# Changing a nanobody residue by residue against an *H. pylori* endonuclease

The target is the ATP-dependent OLD family endonuclease from *Helicobacter pylori*.

Target sequence: MGQHVFHNPQKHRIIFVEGITDYCYLSAFKLYFNKHNPQFKDNPIPFTFLPISGLKKDSKHMKETIQKLCELDNHPIVLTDDDRKCDSDQNATSERFKKANKYLGNPITILQLSDCDKHFKQIEDCFSANDRNKYAKNKRMELAMAFKTRLLYGGKDAVEKQTKRNFLKLFKWIAWATNLIKN

Starting nanobody, numbered sequentially from its first residue: QVQLVESGGGLVQAGGSLRLSCAASGRTLIILAMGWFRQAPGKEREIVGAIDDFDGSTYYADSVRGRVTISRDYAQNTVYLQMNSLKPEDTAVYYCAARVGFGSSAILLESAYDYWGQGTQVTVSS

The two are predicted to dock like this:
């Protein structure tokens, strides 16, 4: 049912995410998988998502955000979109964030969605076409905020097989990528 | 990270059946697929079959197609290899393997697998 207060508290790595919509979708799927996927019954997903701000600002703000994260975590992990318009796009927010991190000596680990799957440039790409239209149309905030309830009350068929596979792939990839990072 | 322990091997007469088990422990969240391999004396290790942990799809080598079945029990963290109509040519050490890497290797290739069990001997007598 849950962890014992005194014996096996779950240790959760914090995965910082760029915005509220990413947080809404990812935290809902964490609850869904932990409750309904037998793989996680006795081994729940061991990380927690927290939204942050400052990733879509200029280089100075990006550096300040990195420094703040390092005050909260010994080696912060940030999950980012891939907003490049082409492979050489140096003005993309994701590329500027990587440069700010490099300038500071790489104090954080950046997990970019497209490293998991080349088709995942933003979180909404993890939905099937039908599910994206239903749950994430036009990146509307109100759809993201309502998603947890719709997912958890919608039963096994609330989302298509492809959507479940894509989000499960992302969670397994995050778990794999963070396995080598010391806390 | 992930530990794998095979069991269920032994001596069986040709035409018989045998079920192998592989118990997984440790960080099982990161497992993407489970595979069964075998190595006969004097031969290279070869794929028997695999199961995808995303949707349970199974894949089999042509040499065993129709005679083996792979299944998964997530509550027990165990993968099974049911073998029927056994032949002396099936005599081998059978290994369980787990894929955790996000490389491009195909699920039936040995290079797709990162963690290996110790193996269990299957001997099919004529």
């Amino acid at each position: 049912m849950g962890q014992h207060v005194f014996h096996n508290p779950q240790k959760h790595r914090i995965i910082f995410v760029e915005g509220i919509t990413d947080y809404c979708y990812l935290s809902a799927f964490k609850l869904y998988f932990n409750k309904h996927n037998p793989q996680f019954k006795d081994n729940p997903i061991p990380f927690t998502f927290l939204p942050i701000s400052g990733l879509k600002k200029d280089s100075k703000h990006m550096k300040e955000t990195i420094q703040k994260l390092c005050e909260l975590d010994n080696h912060p992990i940030v999950l980012t979109d891939d907003d490049r318009k082409c492979d050489s796009d140096q003005n993309a927010t994701s590329e500027r964030f990587k440069k700010a991190n490099k300038y500071l000596g790489n104090p954080i680990t950046i997990l970019q969605l497209s490293d998991c799957d080349k088709h995942f440039k933003q979180i909404e790409d993890c939905f099937s076409a039908n599910d994206r239209n239903k749950y994430a149309k036009n990146k509307r905030m109100e759809l993201a905020m309502a998603f947890k309830t719709r997912l958890l009350y919608g039963g096994k068929d609330a989302v298509e097989k492809q959507t479940k596979r894509n989000f499960l792939k992302l969670f397994k990839w995050i778990a794999w990528a963070t396995n080598l990072i010391k806390n | 990270q992930v530990q794998l322990v095979e069991s269920g091997g032994g001596l069986v007469q040709a035409g018989g059946s045998l079920r192998l088990s592989c118990a997984a422990s440790g960080r099982t969240l990161i497992i993407l697929a489970m595979g069964w391999f075998r190595q006969a004396p004097g031969k290279e290790r070869e794929i028997v079959g695999a199961i995808d942990d995303f949707d349970g799809s199974t894949y089999y080598a042509d040499s065993v197609r129709g005679r083996v079945t792979i299944s998964r029990d997530y509550a027990q963290n165990t993968v099974y290899l049911q073998m029927n109509s056994l032949k002396p040519e099936d005599t081998a050490v059978y290994y369980c393997a787990a894929r955790v890497g996000f490389g491009s290797s195909a699920i039936l290739l040995e290079s797709a697998y990162d963690y290996w069990g110790q193996g269990t001997q299957v001997t099919v007598s004529s």

The structures and binding outcomes below are all computed, not measured, so experiments might show something different.

## Trial 1: Leu29→Ser and Ile31→Leu

Both mutations fell in the binder's CDR1. Leu29 packed against the target's Phe40, Pro46 and Ala175, and its backbone hydrogen-bonded to Lys172. Ile31 also reached Lys172 through its backbone.

All told, the Leu29→Ser, Ile31→Leu variant was predicted to bind the target no differently, so the starting design remained the reference. Ser29 kept only Phe40 as a packing partner, but both backbone hydrogen bonds survived. Their survival may be why so little changed.

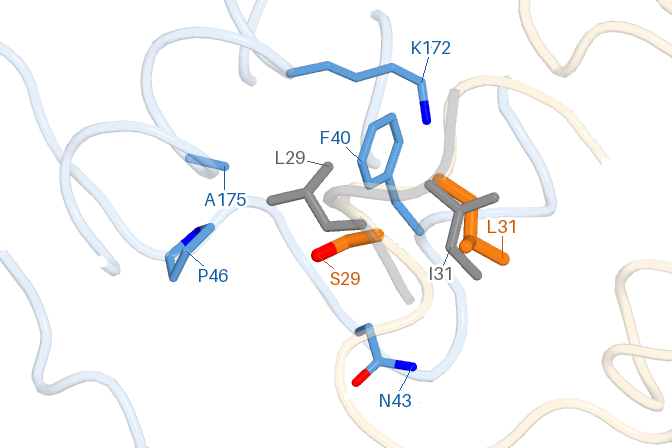
Close-up of Leu29→Ser and Ile31→Leu, near target residues Phe40, Pro46, Lys172 and Ala175 (old side chains gray, new ones orange, target blue). Each close-up shows one of several predicted models, with close polar atoms joined by dashes; some don't hold up in repeat predictions, and the text doesn't count them.

## Trial 2: Ile31→Asn and Asp53→Leu

Ile31, in CDR1, used its backbone to hydrogen-bond to the target's Lys172. Asp53, in CDR2, did the same with Gln39.

The predicted effect of Ile31→Asn with Asp53→Leu on binding was strongly unfavorable, and the reference stayed put. The model could not place this variant reliably, so there are no new contacts to read. Both old hydrogen bonds ran through the backbone, which a mutation does not remove, so the contacts alone do not explain the loss.

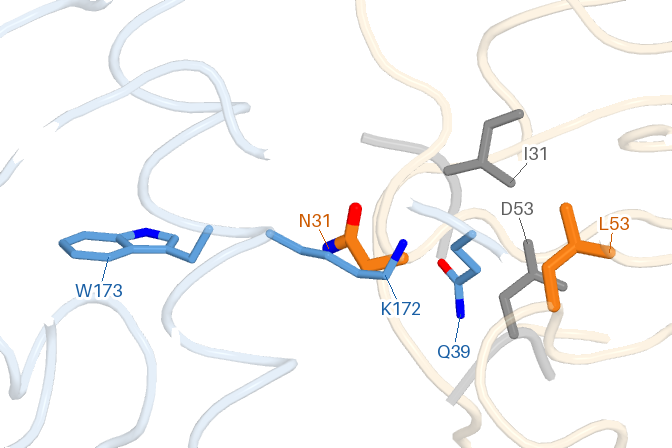
Close-up of Ile31→Asn and Asp53→Leu, laid onto the earlier design's pose, with target residues Gln39 and Lys172.

## Trial 3: Arg27→Phe and Leu29→Phe

Two CDR1 positions became phenylalanine. Arg27's side chain hydrogen-bonded to the backbone of the target's Ala175 and to Asn179, and also packed on Asn179. Leu29 had the contacts described in trial 1.

With Arg27→Phe and Leu29→Phe made, binding was predicted to be much poorer, and neither was kept. No trustworthy pose emerged. One possible reason is that phenylalanine was too bulky for the space Leu29 filled, though the pair cannot be separated here.

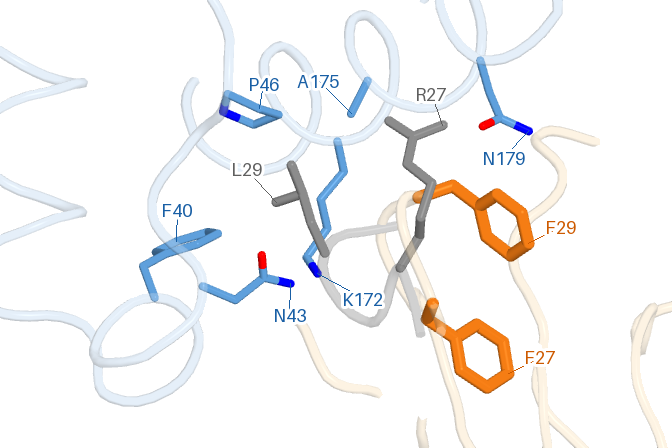
Close-up of Arg27→Phe and Leu29→Phe, laid onto the earlier design's pose, with target residues Phe40, Pro46, Ala175 and Asn179.

## Trial 4: Leu32→Phe and Val100→Glu

Leu32, in CDR1, packed on the target's Lys172. Val100, in CDR3, made only slight contact with Trp176.

The binder with Leu32→Phe and Val100→Glu was expected to bind the target far less avidly than the reference, which was left unchanged. The new interface could not be modelled with confidence. Glutamate may have been a poor fit because it put a charge where a greasy side chain had sat near a tryptophan, but the larger Phe32 could equally have contributed.

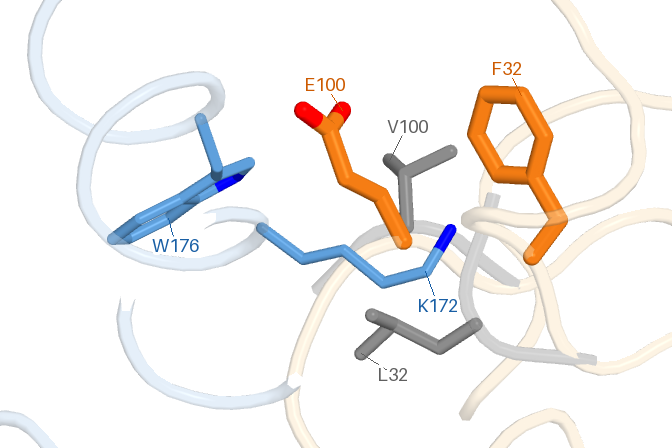
Close-up of Leu32→Phe and Val100→Glu, laid onto the earlier design's pose, with target residues Lys172 and Trp176.

## Trial 5: Thr28→Val and Leu32→Lys

Thr28, in CDR1, only grazed the target's Asn43 and Lys172. Leu32 packed on Lys172, as before.

Introduced together into this binder, Thr28→Val and Leu32→Lys were predicted to be a severe setback for binding, and the reference did not move. Again the model gave no dependable arrangement. Lys32 would have replaced a greasy contact with a positive charge close to the target's own positive Lys172, a plausible source of trouble.

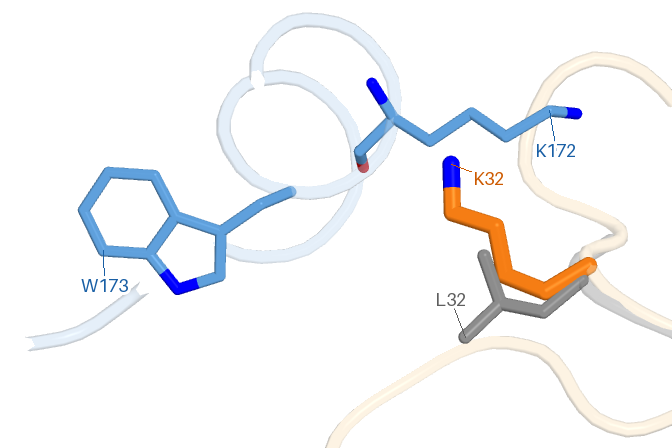
Close-up of Leu32→Lys, laid onto the earlier design's pose, with target residues Lys172 and Trp173.

## Trial 6: Ile30→Val

This single CDR1 mutation trimmed a side chain that packed on the target's Ala175 and Trp176.

All told, the Ile30→Val variant was predicted to bind the target no differently, and Ile30 stayed in the reference. Val30 packed on the same two residues. Valine is only slightly smaller and just as greasy, which probably explains the match.

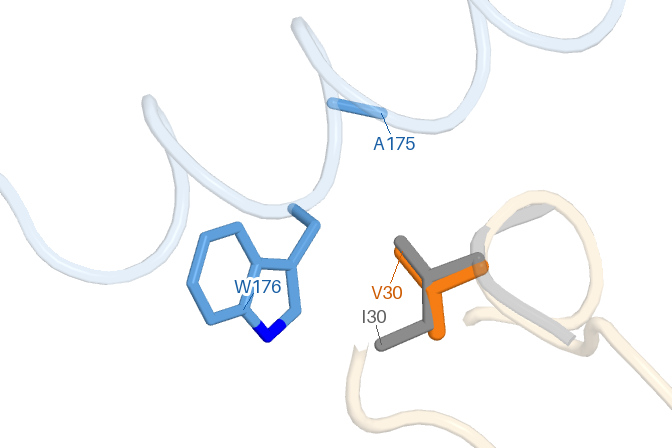
Close-up of Ile30→Val, with target residues Ala175 and Trp176.

## Trial 7: Ile30→Arg and Phe54→Gly

Ile30 had the contacts just described. Phe54, in CDR2, packed on the target's Arg165, Leu168, Lys169 and Lys172.

The predicted effect of Ile30→Arg with Phe54→Gly on binding was strongly unfavorable, so both original residues remained. No pose was reliable enough to interpret. Glycine has no side chain to replace Phe54's broad packing, a likely part of the loss, although Arg30 may have added to it.

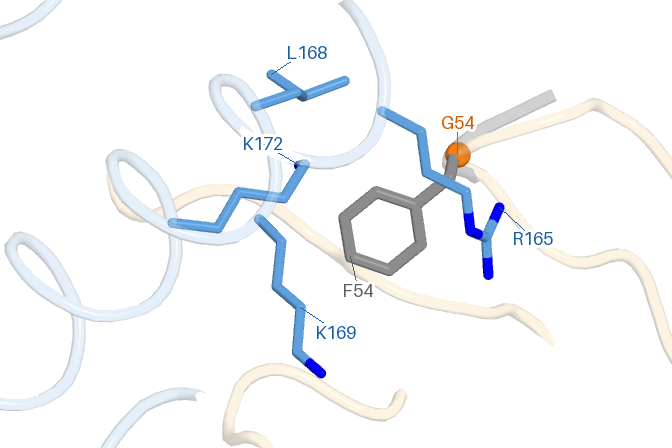
Close-up of Phe54→Gly, laid onto the earlier design's pose, with target residues Arg165, Leu168, Lys169 and Lys172.

## Trial 8: Arg27→Phe and Ile31→Thr

Arg27 still held its hydrogen bonds to the target's Ala175 backbone and Asn179, and Ile31 its backbone hydrogen bond to Lys172.

With Arg27→Phe and Ile31→Thr made, binding was predicted to be much poorer, and the reference was retained. The model settled on no clear complex. Position 31 may dislike polar side chains: threonine here and asparagine in trial 2 both came with large losses, while leucine in trial 1 did not. Each had a partner mutation, so this is only a hint.

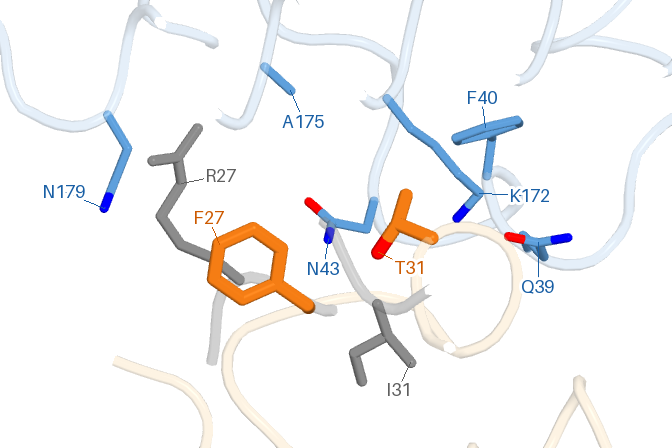
Close-up of Arg27→Phe and Ile31→Thr, laid onto the earlier design's pose, with target residues Lys172, Ala175 and Asn179.

## Trial 9: Thr28→Tyr and Leu32→Asp

Thr28 grazed the target's Asn43 and Lys172, while Leu32 packed on Lys172.

The binder with Thr28→Tyr and Leu32→Asp was expected to bind the target far less avidly than the reference, which carried on unaltered. Its contacts could not be assigned with confidence. Aspartate's charge is opposite to that of Lys172, so charge pairing evidently did not rescue this variant. Losing a greasy side chain at 32 would fit both this result and the lysine one.

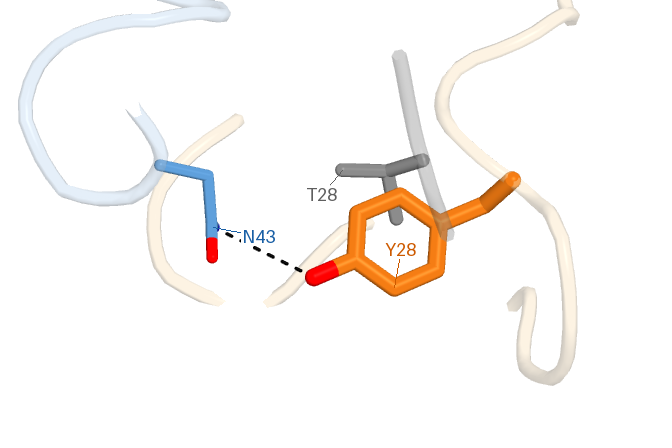
Close-up of Thr28→Tyr, with target residue Asn43.

## Trial 10: Gly101→Leu and Phe102→Leu

These neighbors sit in CDR3. Gly101 had no lasting contact with the target, whereas Phe102 packed on Lys169, Lys172, Trp173 and Trp176.

Introduced together into this binder, Gly101→Leu and Phe102→Leu were predicted to be a severe setback for binding, and neither was carried forward. The modelled complex was too uncertain to read. Leucine lacks the flat aromatic ring that Phe102 offered to two tryptophans, which may have mattered, as may the added bulk at 101.

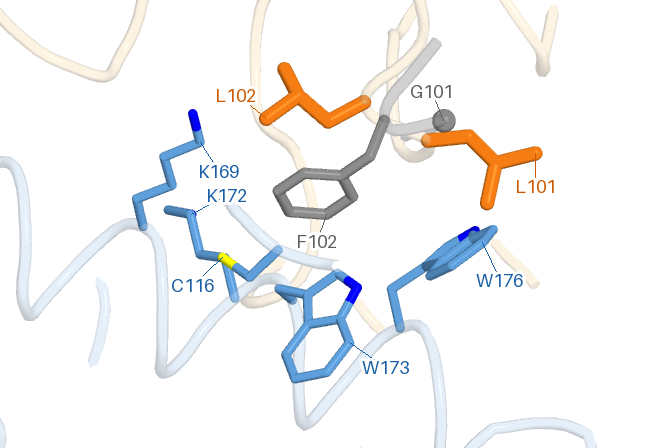
Close-up of Gly101→Leu and Phe102→Leu, laid onto the earlier design's pose, with target residues Lys169, Lys172, Trp173 and Trp176.

## Trial 11: Asp53→Tyr and Phe102→Asn

Asp53's backbone hydrogen-bonded to the target's Gln39. Phe102 packed on the two lysines and two tryptophans named in trial 10.

All told, the Asp53→Tyr, Phe102→Asn variant was predicted to bind the target much more weakly, leaving the reference as it was. Once more, no firm pose was available. Asparagine is small and polar, so it probably could not replace the packing of Phe102, though Tyr53 may share the blame.

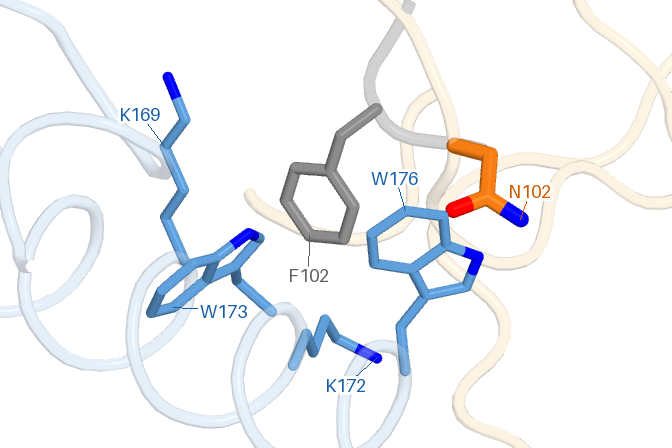
Close-up of Phe102→Asn, laid onto the earlier design's pose, with target residues Lys169, Lys172, Trp173 and Trp176.

## Trial 12: Asp55→Thr

Asp55, in CDR2, formed a salt bridge with the target's Arg165. It was the only residue changed.

The predicted effect of Asp55→Thr on binding was strongly unfavorable, and Asp55 was kept. The new complex could not be placed reliably. Threonine is polar but uncharged, so it cannot form a salt bridge with Arg165. With no second mutation to confuse matters, that loss is the likeliest reason.

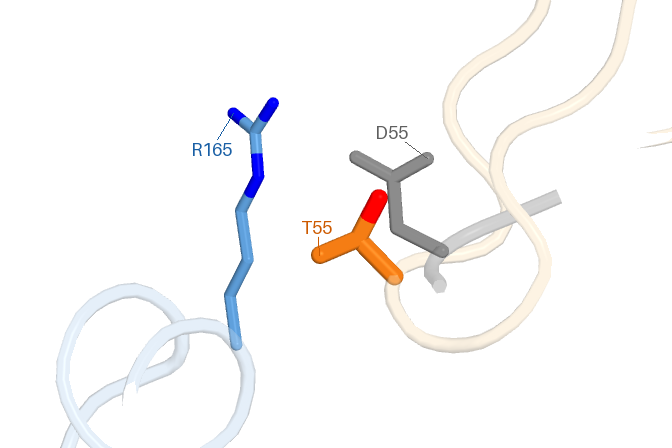
Close-up of Asp55→Thr, with target residue Arg165.

## Trial 13: Arg27→Leu and Phe54→Ile

Arg27 hydrogen-bonded to the target's Ala175 backbone and Asn179. Phe54 packed on Arg165, Leu168, Lys169 and Lys172.

With Arg27→Leu and Phe54→Ile made, binding was predicted to be comparable, so the reference was not replaced. The binder shifted. Leu27 had no lasting contact, while Ile54 kept all of Phe54's partners except Leu168. Leu29's backbone hydrogen bond moved from Lys172 to Gln39, and Asp53's bond to Gln39 disappeared. Ile54's remaining greasy packing may have helped preserve binding.

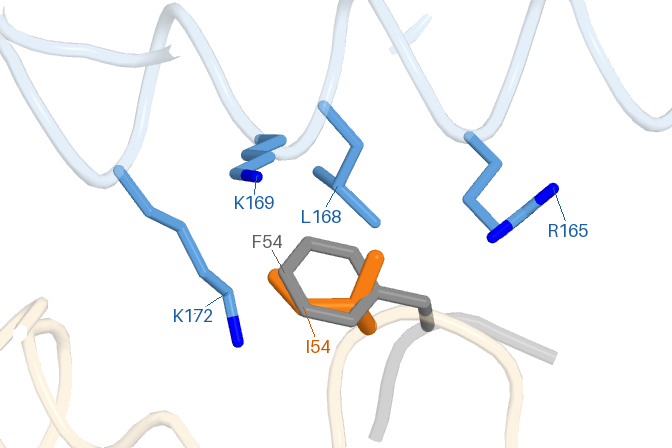
Close-up of Phe54→Ile, with target residues Arg165, Leu168, Lys169 and Lys172.

## Trial 14: Leu29→Glu and Asp53→Trp

Leu29 packed on the target's Phe40, Pro46 and Ala175, with its backbone bonded to Lys172. Asp53's backbone bonded to Gln39.

The binder with Leu29→Glu and Asp53→Trp was expected to bind the target far less avidly than the reference, which stood. No dependable contacts could be drawn from the model. Glutamate would have put a charge into a largely greasy patch, a possible cause, but the bulky Trp53 cannot be excluded.

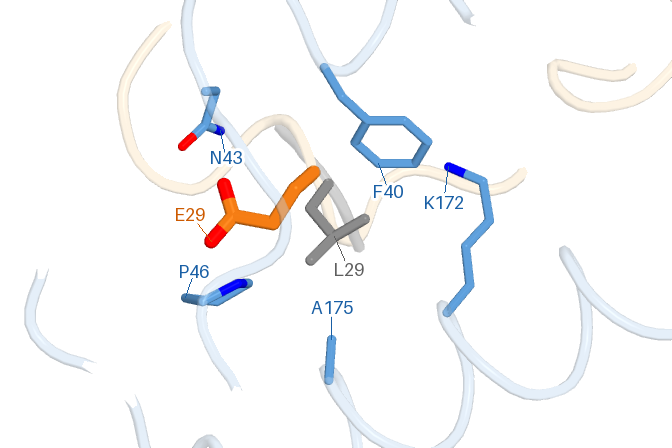
Close-up of Leu29→Glu, laid onto the earlier design's pose, with target residues Phe40, Pro46, Lys172 and Ala175.

## Trial 15: Arg27→Lys and Asp55→Ser

Arg27 made its hydrogen bonds to the target's Ala175 backbone and Asn179, and Asp55 its salt bridge with Arg165.

Introduced together into this binder, Arg27→Lys and Asp55→Ser were predicted to be a severe setback for binding, and both were dropped. The pose was again unreliable. Serine, like the threonine of trial 12, has no charge to offer Arg165, so the loss probably has the same origin.

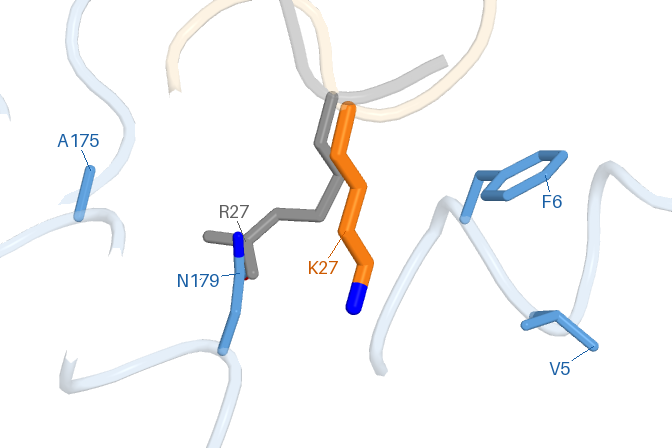
Close-up of Arg27→Lys, with target residues Ala175 and Asn179.

## Trial 16: Arg27→Tyr and Ile30→Leu

Arg27 had the same hydrogen bonds as before, and Ile30 packed on the target's Ala175 and Trp176.

All told, the Arg27→Tyr, Ile30→Leu variant was predicted to bind the target more strongly, and it became the new reference. Tyr27 packed on Gln10, Pro46 and Ala175, and Leu30 added Asn179 to Ile30's partners. Leu29 gained Ile45, Phe47 and Lys172 but lost Pro46. Asp52's salt bridge with Arg165 and Asp53's bond to Gln39 were also lost. The wider packing in CDR1 may have outweighed those losses, but the two mutations were not tested apart.

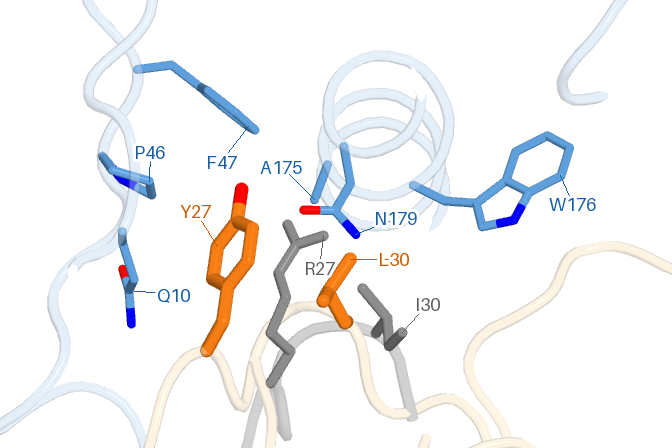
Close-up of Arg27→Tyr and Ile30→Leu, with target residues Gln10, Pro46, Ala175, Trp176 and Asn179.

## Trial 17: Thr28→Leu

In the new reference, Thr28 lay at the edge of the interface, lightly touching the target's Gln39, Asn43 and Lys172.

The predicted effect of Thr28→Leu on binding was favorable, and Leu28 joined the reference. Leu28 touched the same three residues just as lightly, while Phe54 gained packing on Leu168. These small differences do not fully explain the gain.

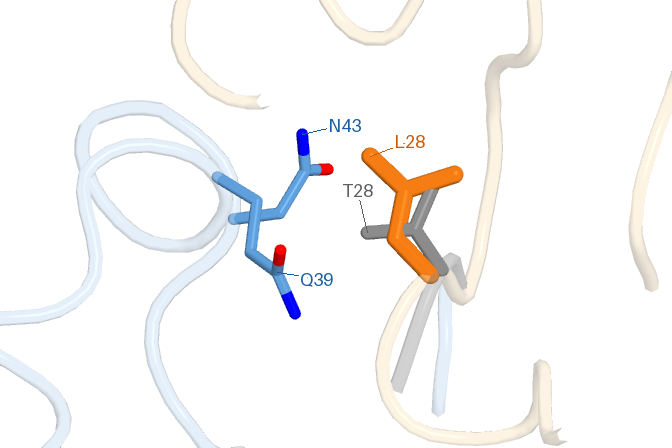
Close-up of Thr28→Leu, with target residues Gln39 and Asn43.

## Trial 18: Ala33→Ile and Ala106→Ser

Ala33, in CDR1, and Ala106, in CDR3, had no lasting contact with the target.

With Ala33→Ile and Ala106→Ser made, binding was predicted to be better, and both entered the reference. Neither new residue touched the target steadily. The one gain was elsewhere, where Asp53 packed on Lys172. An indirect effect on the shape of the loops is possible, but the contacts do not establish it.

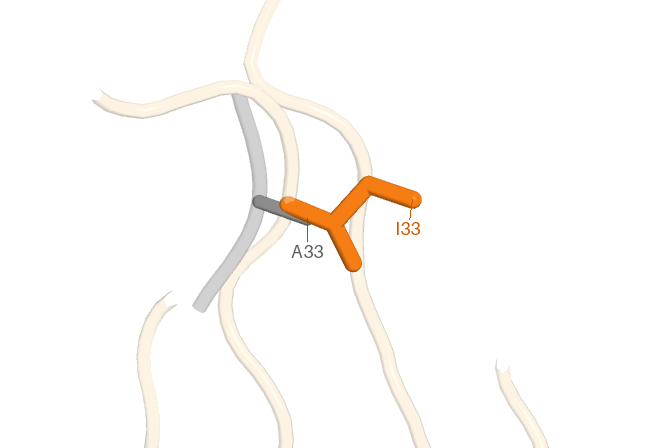
Close-up of Ala33→Ile, with no target residue close enough to be drawn.

## The final design

The best design overall was the one from trial 18, carrying Arg27→Tyr, Thr28→Leu, Ile30→Leu, Ala33→Ile and Ala106→Ser. It was predicted to bind far better than the starting nanobody.

Final sequence: QVQLVESGGGLVQAGGSLRLSCAASGYLLLILIMGWFRQAPGKEREIVGAIDDFDGSTYYADSVRGRVTISRDYAQNTVYLQMNSLKPEDTAVYYCAARVGFGSSSILLESAYDYWGQGTQVTVSS

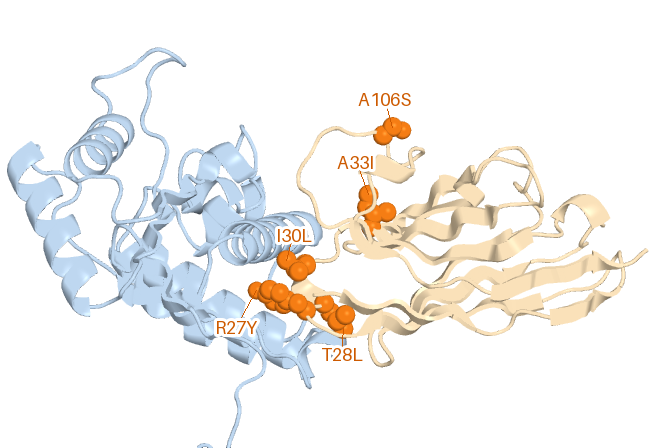
The whole final complex, with the target pale blue, the binder pale orange and the side chains that differ from the start shown as orange spheres.

## What this target wants from a binder

The predictions favor a greasy, partly aromatic surface flanked by well-placed negative charges. The clearest single lesson is Asp55: keep an acid there to pair with the target's Arg165. In the final model Asp52 also pairs with Arg165, and Asp53 with Lys172. All three replacements of Asp53 did badly, but always alongside another mutation.

In CDR1, position 30 suits a medium-sized greasy side chain against Ala175 and Trp176. Position 27 accepted tyrosine in a winning pair, whereas phenylalanine and lysine appeared only in losing ones. Leucine was favored at 28. Leu32 is best left alone, since phenylalanine, lysine and aspartate all accompanied large losses. At 29, avoid phenylalanine and glutamate, though serine was tolerated in its pair.

Position 54 needs a sizable greasy side chain over Arg165, Lys169 and Lys172, and Phe102 is the safest choice beside Trp173 and Trp176. Most of these lessons come from paired mutations, so they are leads to test one at a time.